# Antibody variants against a DUF982 domain-containing protein

The target is a DUF982 domain-containing protein from Hyphomicrobiales: MDPGPWNECVPVRMPDDPQIHMVSNTRQAVELLTKRWPVSHGQAYQAAIDICMAVLERESPAYVARVAFVAAAKEAQVNIVS

The starting antibody Fv, with heavy (HC) and light (LC) chains each numbered sequentially: VH: QVQLVQSGAEVKKPGASVKVSCKASGYTLTKESVEWVRQAPRQGLEWMGEIFFRVGRIRLNQKFKDRVTMTRDTSTSTVYMELSSLRSEDTAVYYCARDTFYTGMDYWGQGTLVTVSS VL: DIVMTQTPLSLSVTPGQPASISCRSSQSLLESDGQNSLYWYLHKPGQPPQLLIYEASNRFSGVPDRFSGSGSGTDFTLKISRVEAEDVGVYYCMQSLAAPYTFGGGTKVEIK

All structures and outcomes here are computed predictions, not laboratory measurements.

## Trial 1: HC serine 33 to threonine, LC glutamate 31 to asparagine

The starting design has no reliable pose, so its contacts are unknown. What do these changes do?

They are predicted to weaken binding, and the start remains the parent sequence. The variant's pose is also uncertain, leaving the result unexplained.

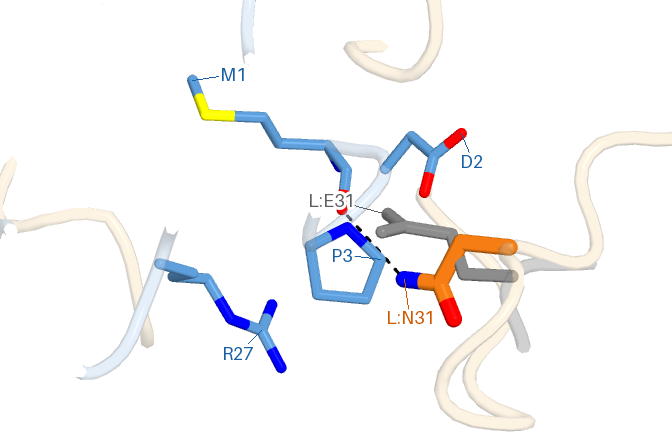
LC glutamate 31 (gray, overlaid on the new pose) to asparagine (orange), with target Met1, Asp2, Pro3 and Arg27 (blue). Only one of the repeated predictions is pictured each time, with dashes for its possible hydrogen bonds; the description keeps to bonds found in a majority of the models.

## Trial 2: LC serine 37 to arginine, LC alanine 98 to aspartate

Neither small residue has assignable contacts. How do charged replacements fare?

The pair is predicted to strengthen binding and enters the parent sequence. LC Arg37 forms a salt bridge with target Glu31, while LC Asp98 rests against target Met1 and hydrogen-bonds to its backbone. Either may help settle the pose.

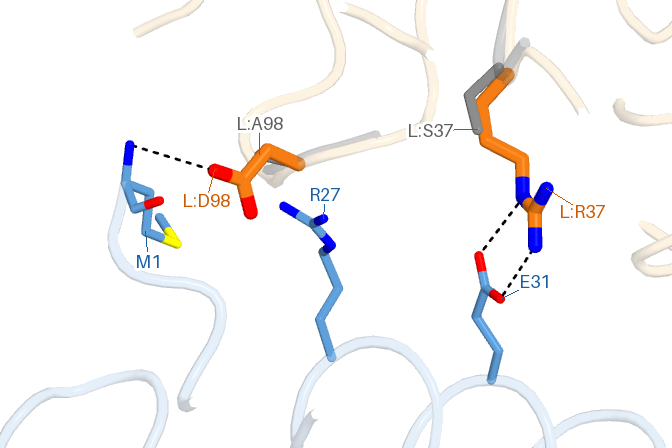
LC serine 37 to arginine and alanine 98 to aspartate, overlaid on the new pose, with target Met1, Arg27 and Glu31.

## Trial 3: HC glutamate 50 to aspartate, LC arginine 37 to methionine

HC Glu50 grazes target Lys35, and LC Arg37 pairs with target Glu31. What follows from replacing both?

Predicted binding weakens sharply, with no dependable pose, so the parent sequence stays. Methionine's inability to form the salt bridge may contribute, as may aspartate's shorter reach.

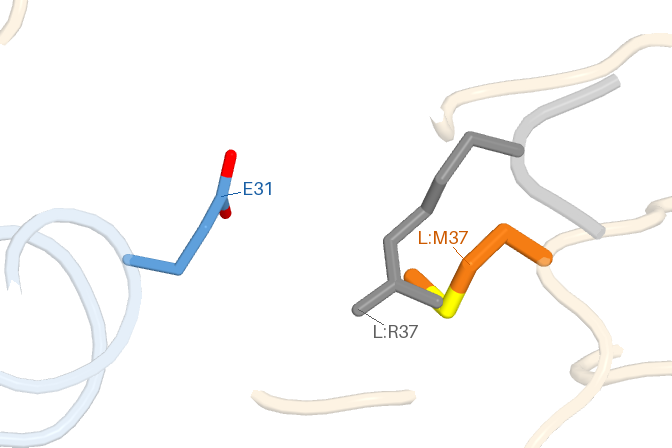
LC arginine 37 to methionine, with target Glu31.

## Trial 4: HC arginine 54 to isoleucine, HC arginine 57 to serine

HC Arg54 touches target Ser40 and hydrogen-bonds to the backbone of Trp37 and Val39. HC Arg57 salt-bridges target Asp50 and touches Met53. What happens without these charges?

The changes are predicted to strengthen binding greatly and are carried forward. HC Ile54 meets target Thr34 and Ser40, and HC Ser57 retains the Met53 contact.

The pose shifts: HC Lys31 gains target Lys35 and the Trp37 backbone, and HC Phe52 gains target Val30. LC Glu31 escapes the like charge of target Glu31, although LC Arg37 loses its salt bridge and LC Ser32 its hydrogen bond to target Gln28. Smaller side chains may let the HC loop seat better.

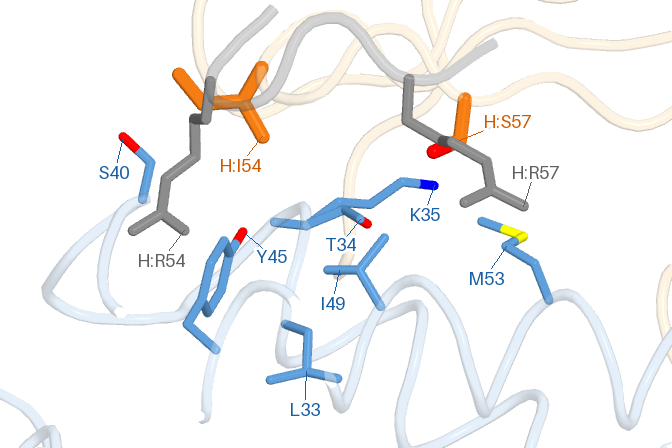
HC arginine 54 to isoleucine and arginine 57 to serine, with target Thr34, Ser40 and Met53.

## Trial 5: HC phenylalanine 101 to leucine, LC glutamate 31 to leucine

HC Phe101 lies among target His21, Glu31, Leu32, Lys35 and Arg36. LC Glu31 salt-bridges target Arg27 and hydrogen-bonds to Asn25 and Gln28. How do leucines compare?

They are predicted to weaken binding severely and are dropped. The pose becomes uncertain, perhaps because leucine offers neither the ring's broad face nor glutamate's polar bonds.

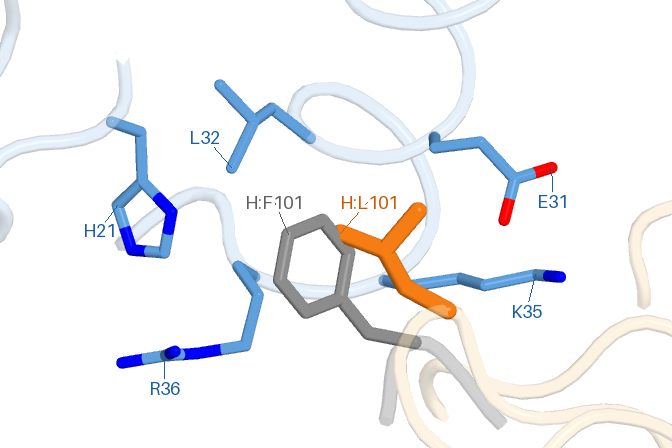
HC phenylalanine 101 to leucine, overlaid on the earlier pose, with target His21, Leu32 and Lys35.

## Trial 6: HC aspartate 99 to glutamate, LC alanine 99 to methionine

HC Asp99 salt-bridges target Lys35 near the like-charged target Glu31, while LC Ala99 brushes target Met1. What do longer side chains bring?

Binding is predicted to weaken, and the parent sequence stands. HC Glu99 keeps the bridge, and LC Met99 lies against target Met1 with a hydrogen bond between their backbones. These contacts do not explain the decline.

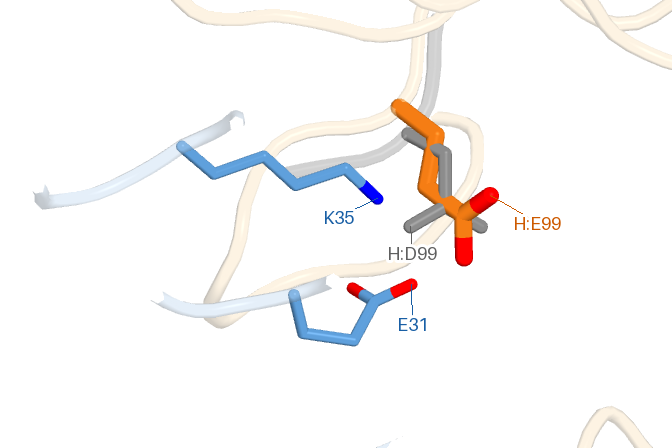
HC aspartate 99 to glutamate, with target Glu31 and Lys35.

## Trial 7: HC serine 57 to glutamate, HC phenylalanine 101 to tryptophan

HC Ser57 touches target Met53, and HC Phe101 sits against the target helix around Leu32. What does added bulk do?

It is predicted to weaken binding greatly, and neither change is kept. No reliable pose emerges. Tryptophan may crowd the site, or glutamate's charge may suit the nonpolar methionine poorly.

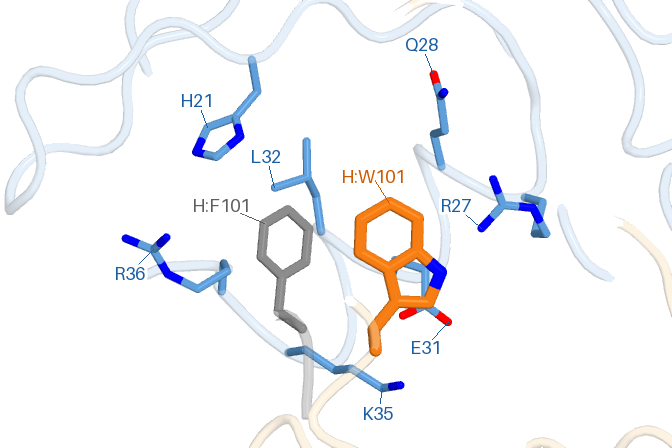
HC phenylalanine 101 to tryptophan, overlaid on the earlier pose, with target His21, Leu32 and Arg36.

## Trial 8: HC lysine 31 to glycine, HC phenylalanine 52 to methionine

HC Lys31 touches target Lys35 and hydrogen-bonds to the Trp37 backbone. HC Phe52 spans target Val30, Thr34, Lys35 and Met53. How does the interface respond?

Modelled binding becomes much weaker and the pose doubtful, so both changes are discarded. Losing lysine's side chain or the rigid aromatic ring could each loosen the packing.

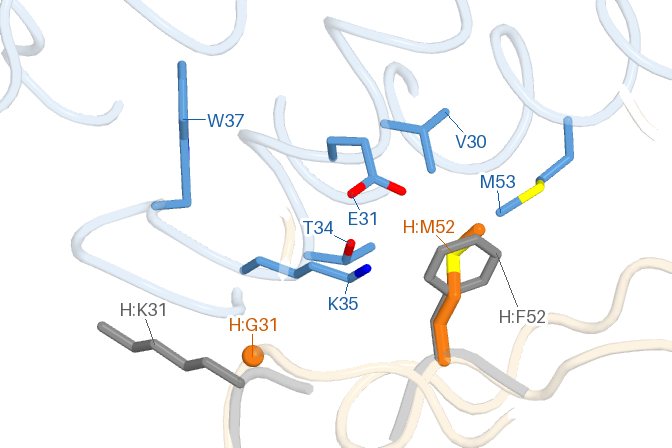
HC lysine 31 to glycine and phenylalanine 52 to methionine, overlaid on the earlier pose, with target Val30, Lys35, Trp37 and Met53.

## Trial 9: HC arginine 59 to tryptophan, HC phenylalanine 101 to glutamine

HC Arg59 leans on target Leu56, and HC Phe101 on target Leu32 and its neighbors. What if one gains a ring and the other loses it?

The exchange is predicted to weaken binding markedly and is not retained. With the pose unresolved, one possibility is that polar glutamine cannot replace the ring's hydrophobic packing.

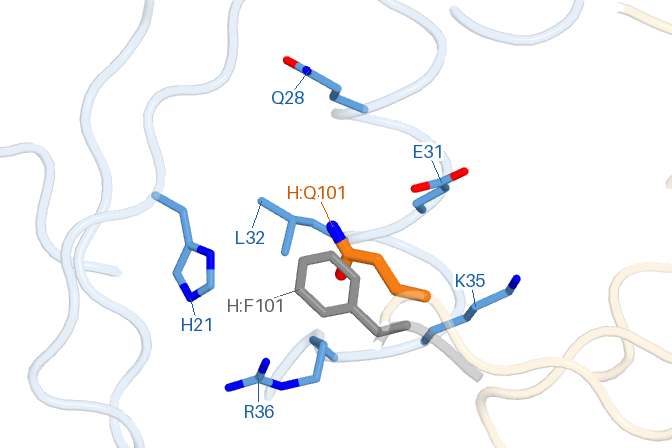
HC phenylalanine 101 to glutamine, with target His21, Leu32 and Lys35.

## Trial 10: HC phenylalanine 52 to asparagine, LC tyrosine 101 to lysine

HC Phe52 reaches from target Val30 to Met53, while LC Tyr101 skims target Arg27. What is the effect of removing both rings?

A steep fall in predicted binding leaves the parent sequence in place, and no pose is trustworthy. Asparagine may cover too little nonpolar surface, and lysine may repel target Arg27.

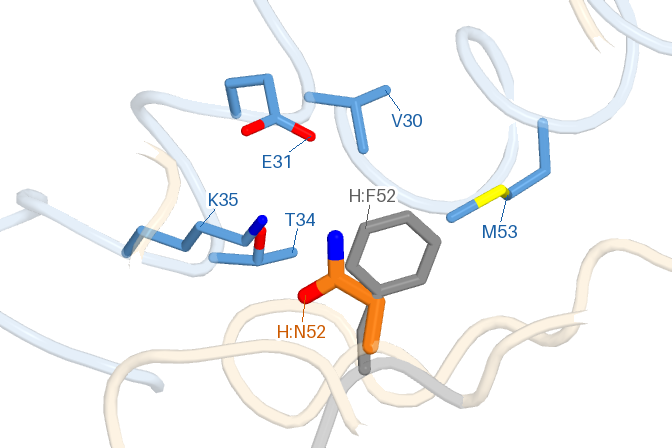
HC phenylalanine 52 to asparagine, overlaid on the earlier pose, with target Val30, Thr34 and Met53.

## Trial 11: HC glycine 56 to alanine, HC aspartate 99 to glutamate

HC Gly56 makes no lasting target contact, and HC Asp99 pairs with target Lys35. What does one extra carbon apiece do?

The pair is predicted to weaken binding and is dropped. HC Ala56 gains no steady contact, and HC Glu99 only grazes target Lys35. HC Lys65, HC Tyr102 and LC Leu97 lose contacts with target Glu57, Arg36 and Arg27, respectively. Both HC Glu99 variants decline, suggesting aspartate fits better, though neither isolates it.

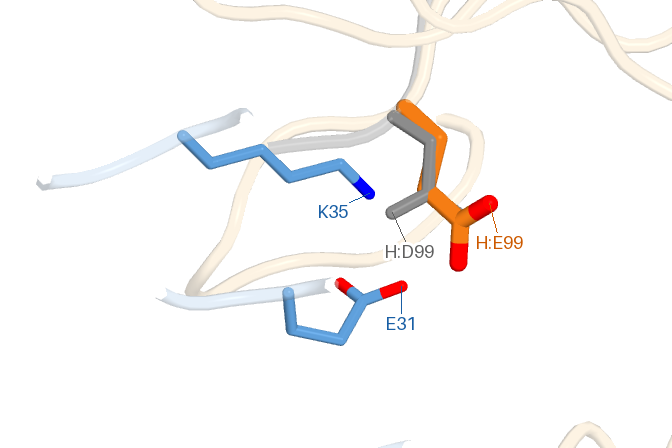
HC aspartate 99 to glutamate, with target Glu31 and Lys35.

## Trial 12: HC serine 57 to arginine, LC aspartate 98 to glutamate

HC Ser57 meets target Met53. LC Asp98 touches target Met1 and Asp2, hydrogen-bonding to the latter's backbone. How does lengthening both turn out?

It is predicted to weaken binding greatly, and the parent sequence holds. The pose is unclear. Crowding is plausible, although HC Arg57 allows a defined pose in trial 2.

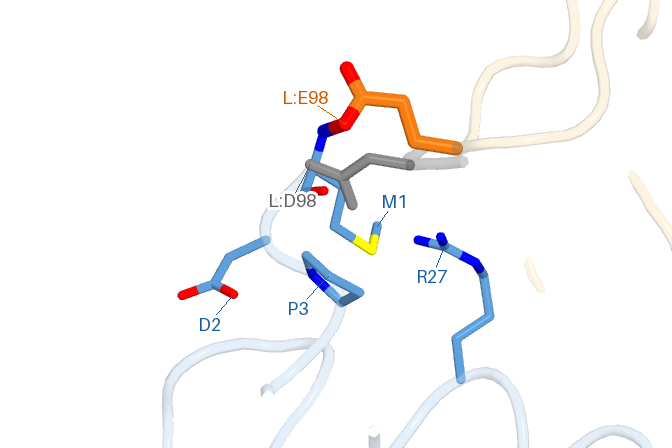
LC aspartate 98 to glutamate, with target Met1, Asp2, Pro3 and Arg27.

## Trial 13: HC valine 55 to leucine, LC arginine 37 to glutamine

HC Val55 nestles against target Tyr45 and Ile49, while LC Arg37 now lies near the like-charged target Arg27. What comes of enlarging one and neutralizing the other?

Expected binding weakens sharply, with no settled pose, and both changes are set aside. Leucine may fit poorly, or the arginine may matter in ways its contacts do not show.

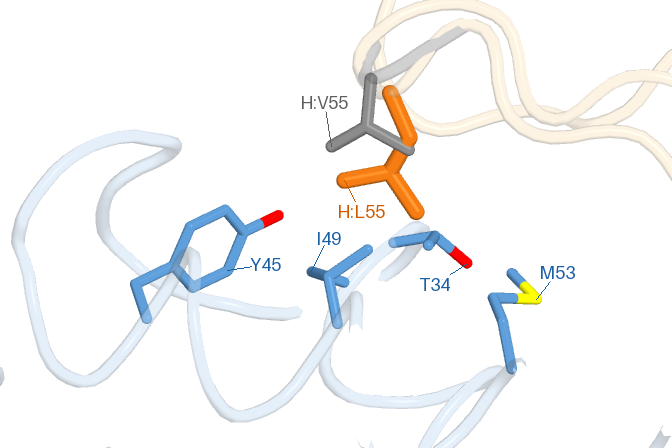
HC valine 55 to leucine, overlaid on the earlier pose, with target Tyr45 and Ile49.

## Trial 14: HC lysine 31 to aspartate, HC isoleucine 54 to asparagine

HC Lys31 engages target Lys35 and Trp37, and HC Ile54 touches target Thr34 and Ser40. How do short polar replacements fare?

They are predicted to weaken binding severely and are not kept. The antibody cannot be placed reliably, possibly because the bond to the target backbone and isoleucine's packing are both lost.

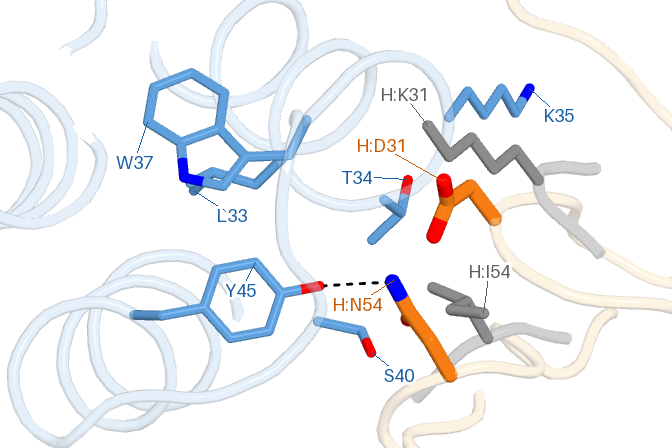
HC lysine 31 to aspartate and isoleucine 54 to asparagine, with target Thr34, Lys35, Trp37 and Ser40.

## Trial 15: HC tyrosine 102 to glutamate, LC aspartate 98 to alanine

HC Tyr102 lies against target Arg36 and hydrogen-bonds to it, while LC Asp98 contacts target Met1 and Asp2. What does relocating a negative charge do?

It is predicted to strengthen binding, giving a new parent sequence. HC Glu102 salt-bridges target Arg36, LC Ala98 touches target Asp2, and LC Ala99 gains a backbone hydrogen bond with target Met1. The new charge pair may help, as may removing an acid beside target Asp2.

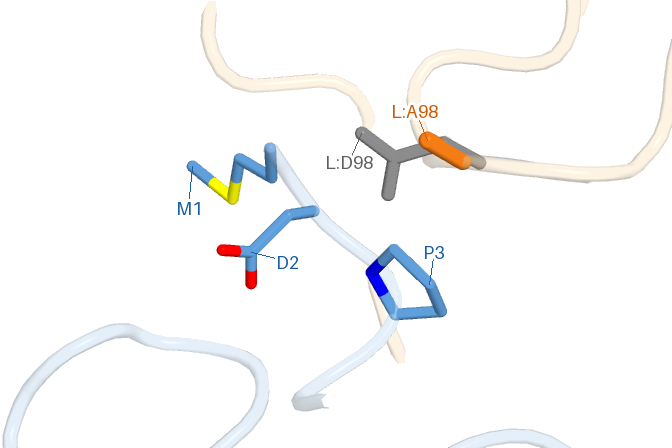
LC aspartate 98 to alanine, with target Met1, Asp2 and Pro3.

## What this target wants from a binder

Trial 15 gives the best design, predicted to bind far more strongly than the start: VH: QVQLVQSGAEVKKPGASVKVSCKASGYTLTKESVEWVRQAPRQGLEWMGEIFFIVGSIRLNQKFKDRVTMTRDTSTSTVYMELSSLRSEDTAVYYCARDTFETGMDYWGQGTLVTVSS VL: DIVMTQTPLSLSVTPGQPASISCRSSQSLLESDGQNRLYWYLHKPGQPPQLLIYEASNRFSGVPDRFSGSGSGTDFTLKISRVEAEDVGVYYCMQSLAAPYTFGGGTKVEIK

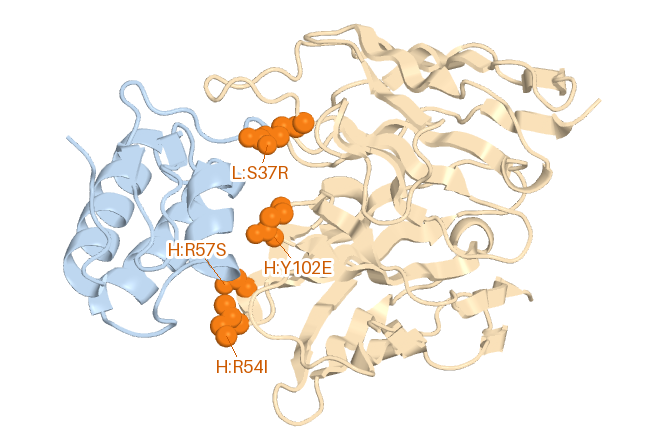
The final complex, with the target pale blue, the binder pale orange and side chains differing from the start as orange spheres.

The predictions favor a hydrophobic center against the target's helices: phenylalanines at HC 52 and 101, beta-branched HC Ile54 and Val55, and a small HC Ser57. Around it, they favor acids facing the target's basic residues, pairing HC Asp99 with Lys35, HC Glu102 with Arg36 and LC Glu31 with Arg27. The favored design also keeps HC Lys31 by the target's Trp37 backbone, alanines at LC 98 and 99 by its N-terminus, and LC Arg37, whose role remains unclear.

The predictions disfavor variants that replace either phenylalanine, remove HC Lys31 or LC Arg37, or enlarge HC 55, 57 or 99. Because every trial pairs two changes, each single-position preference is an inference.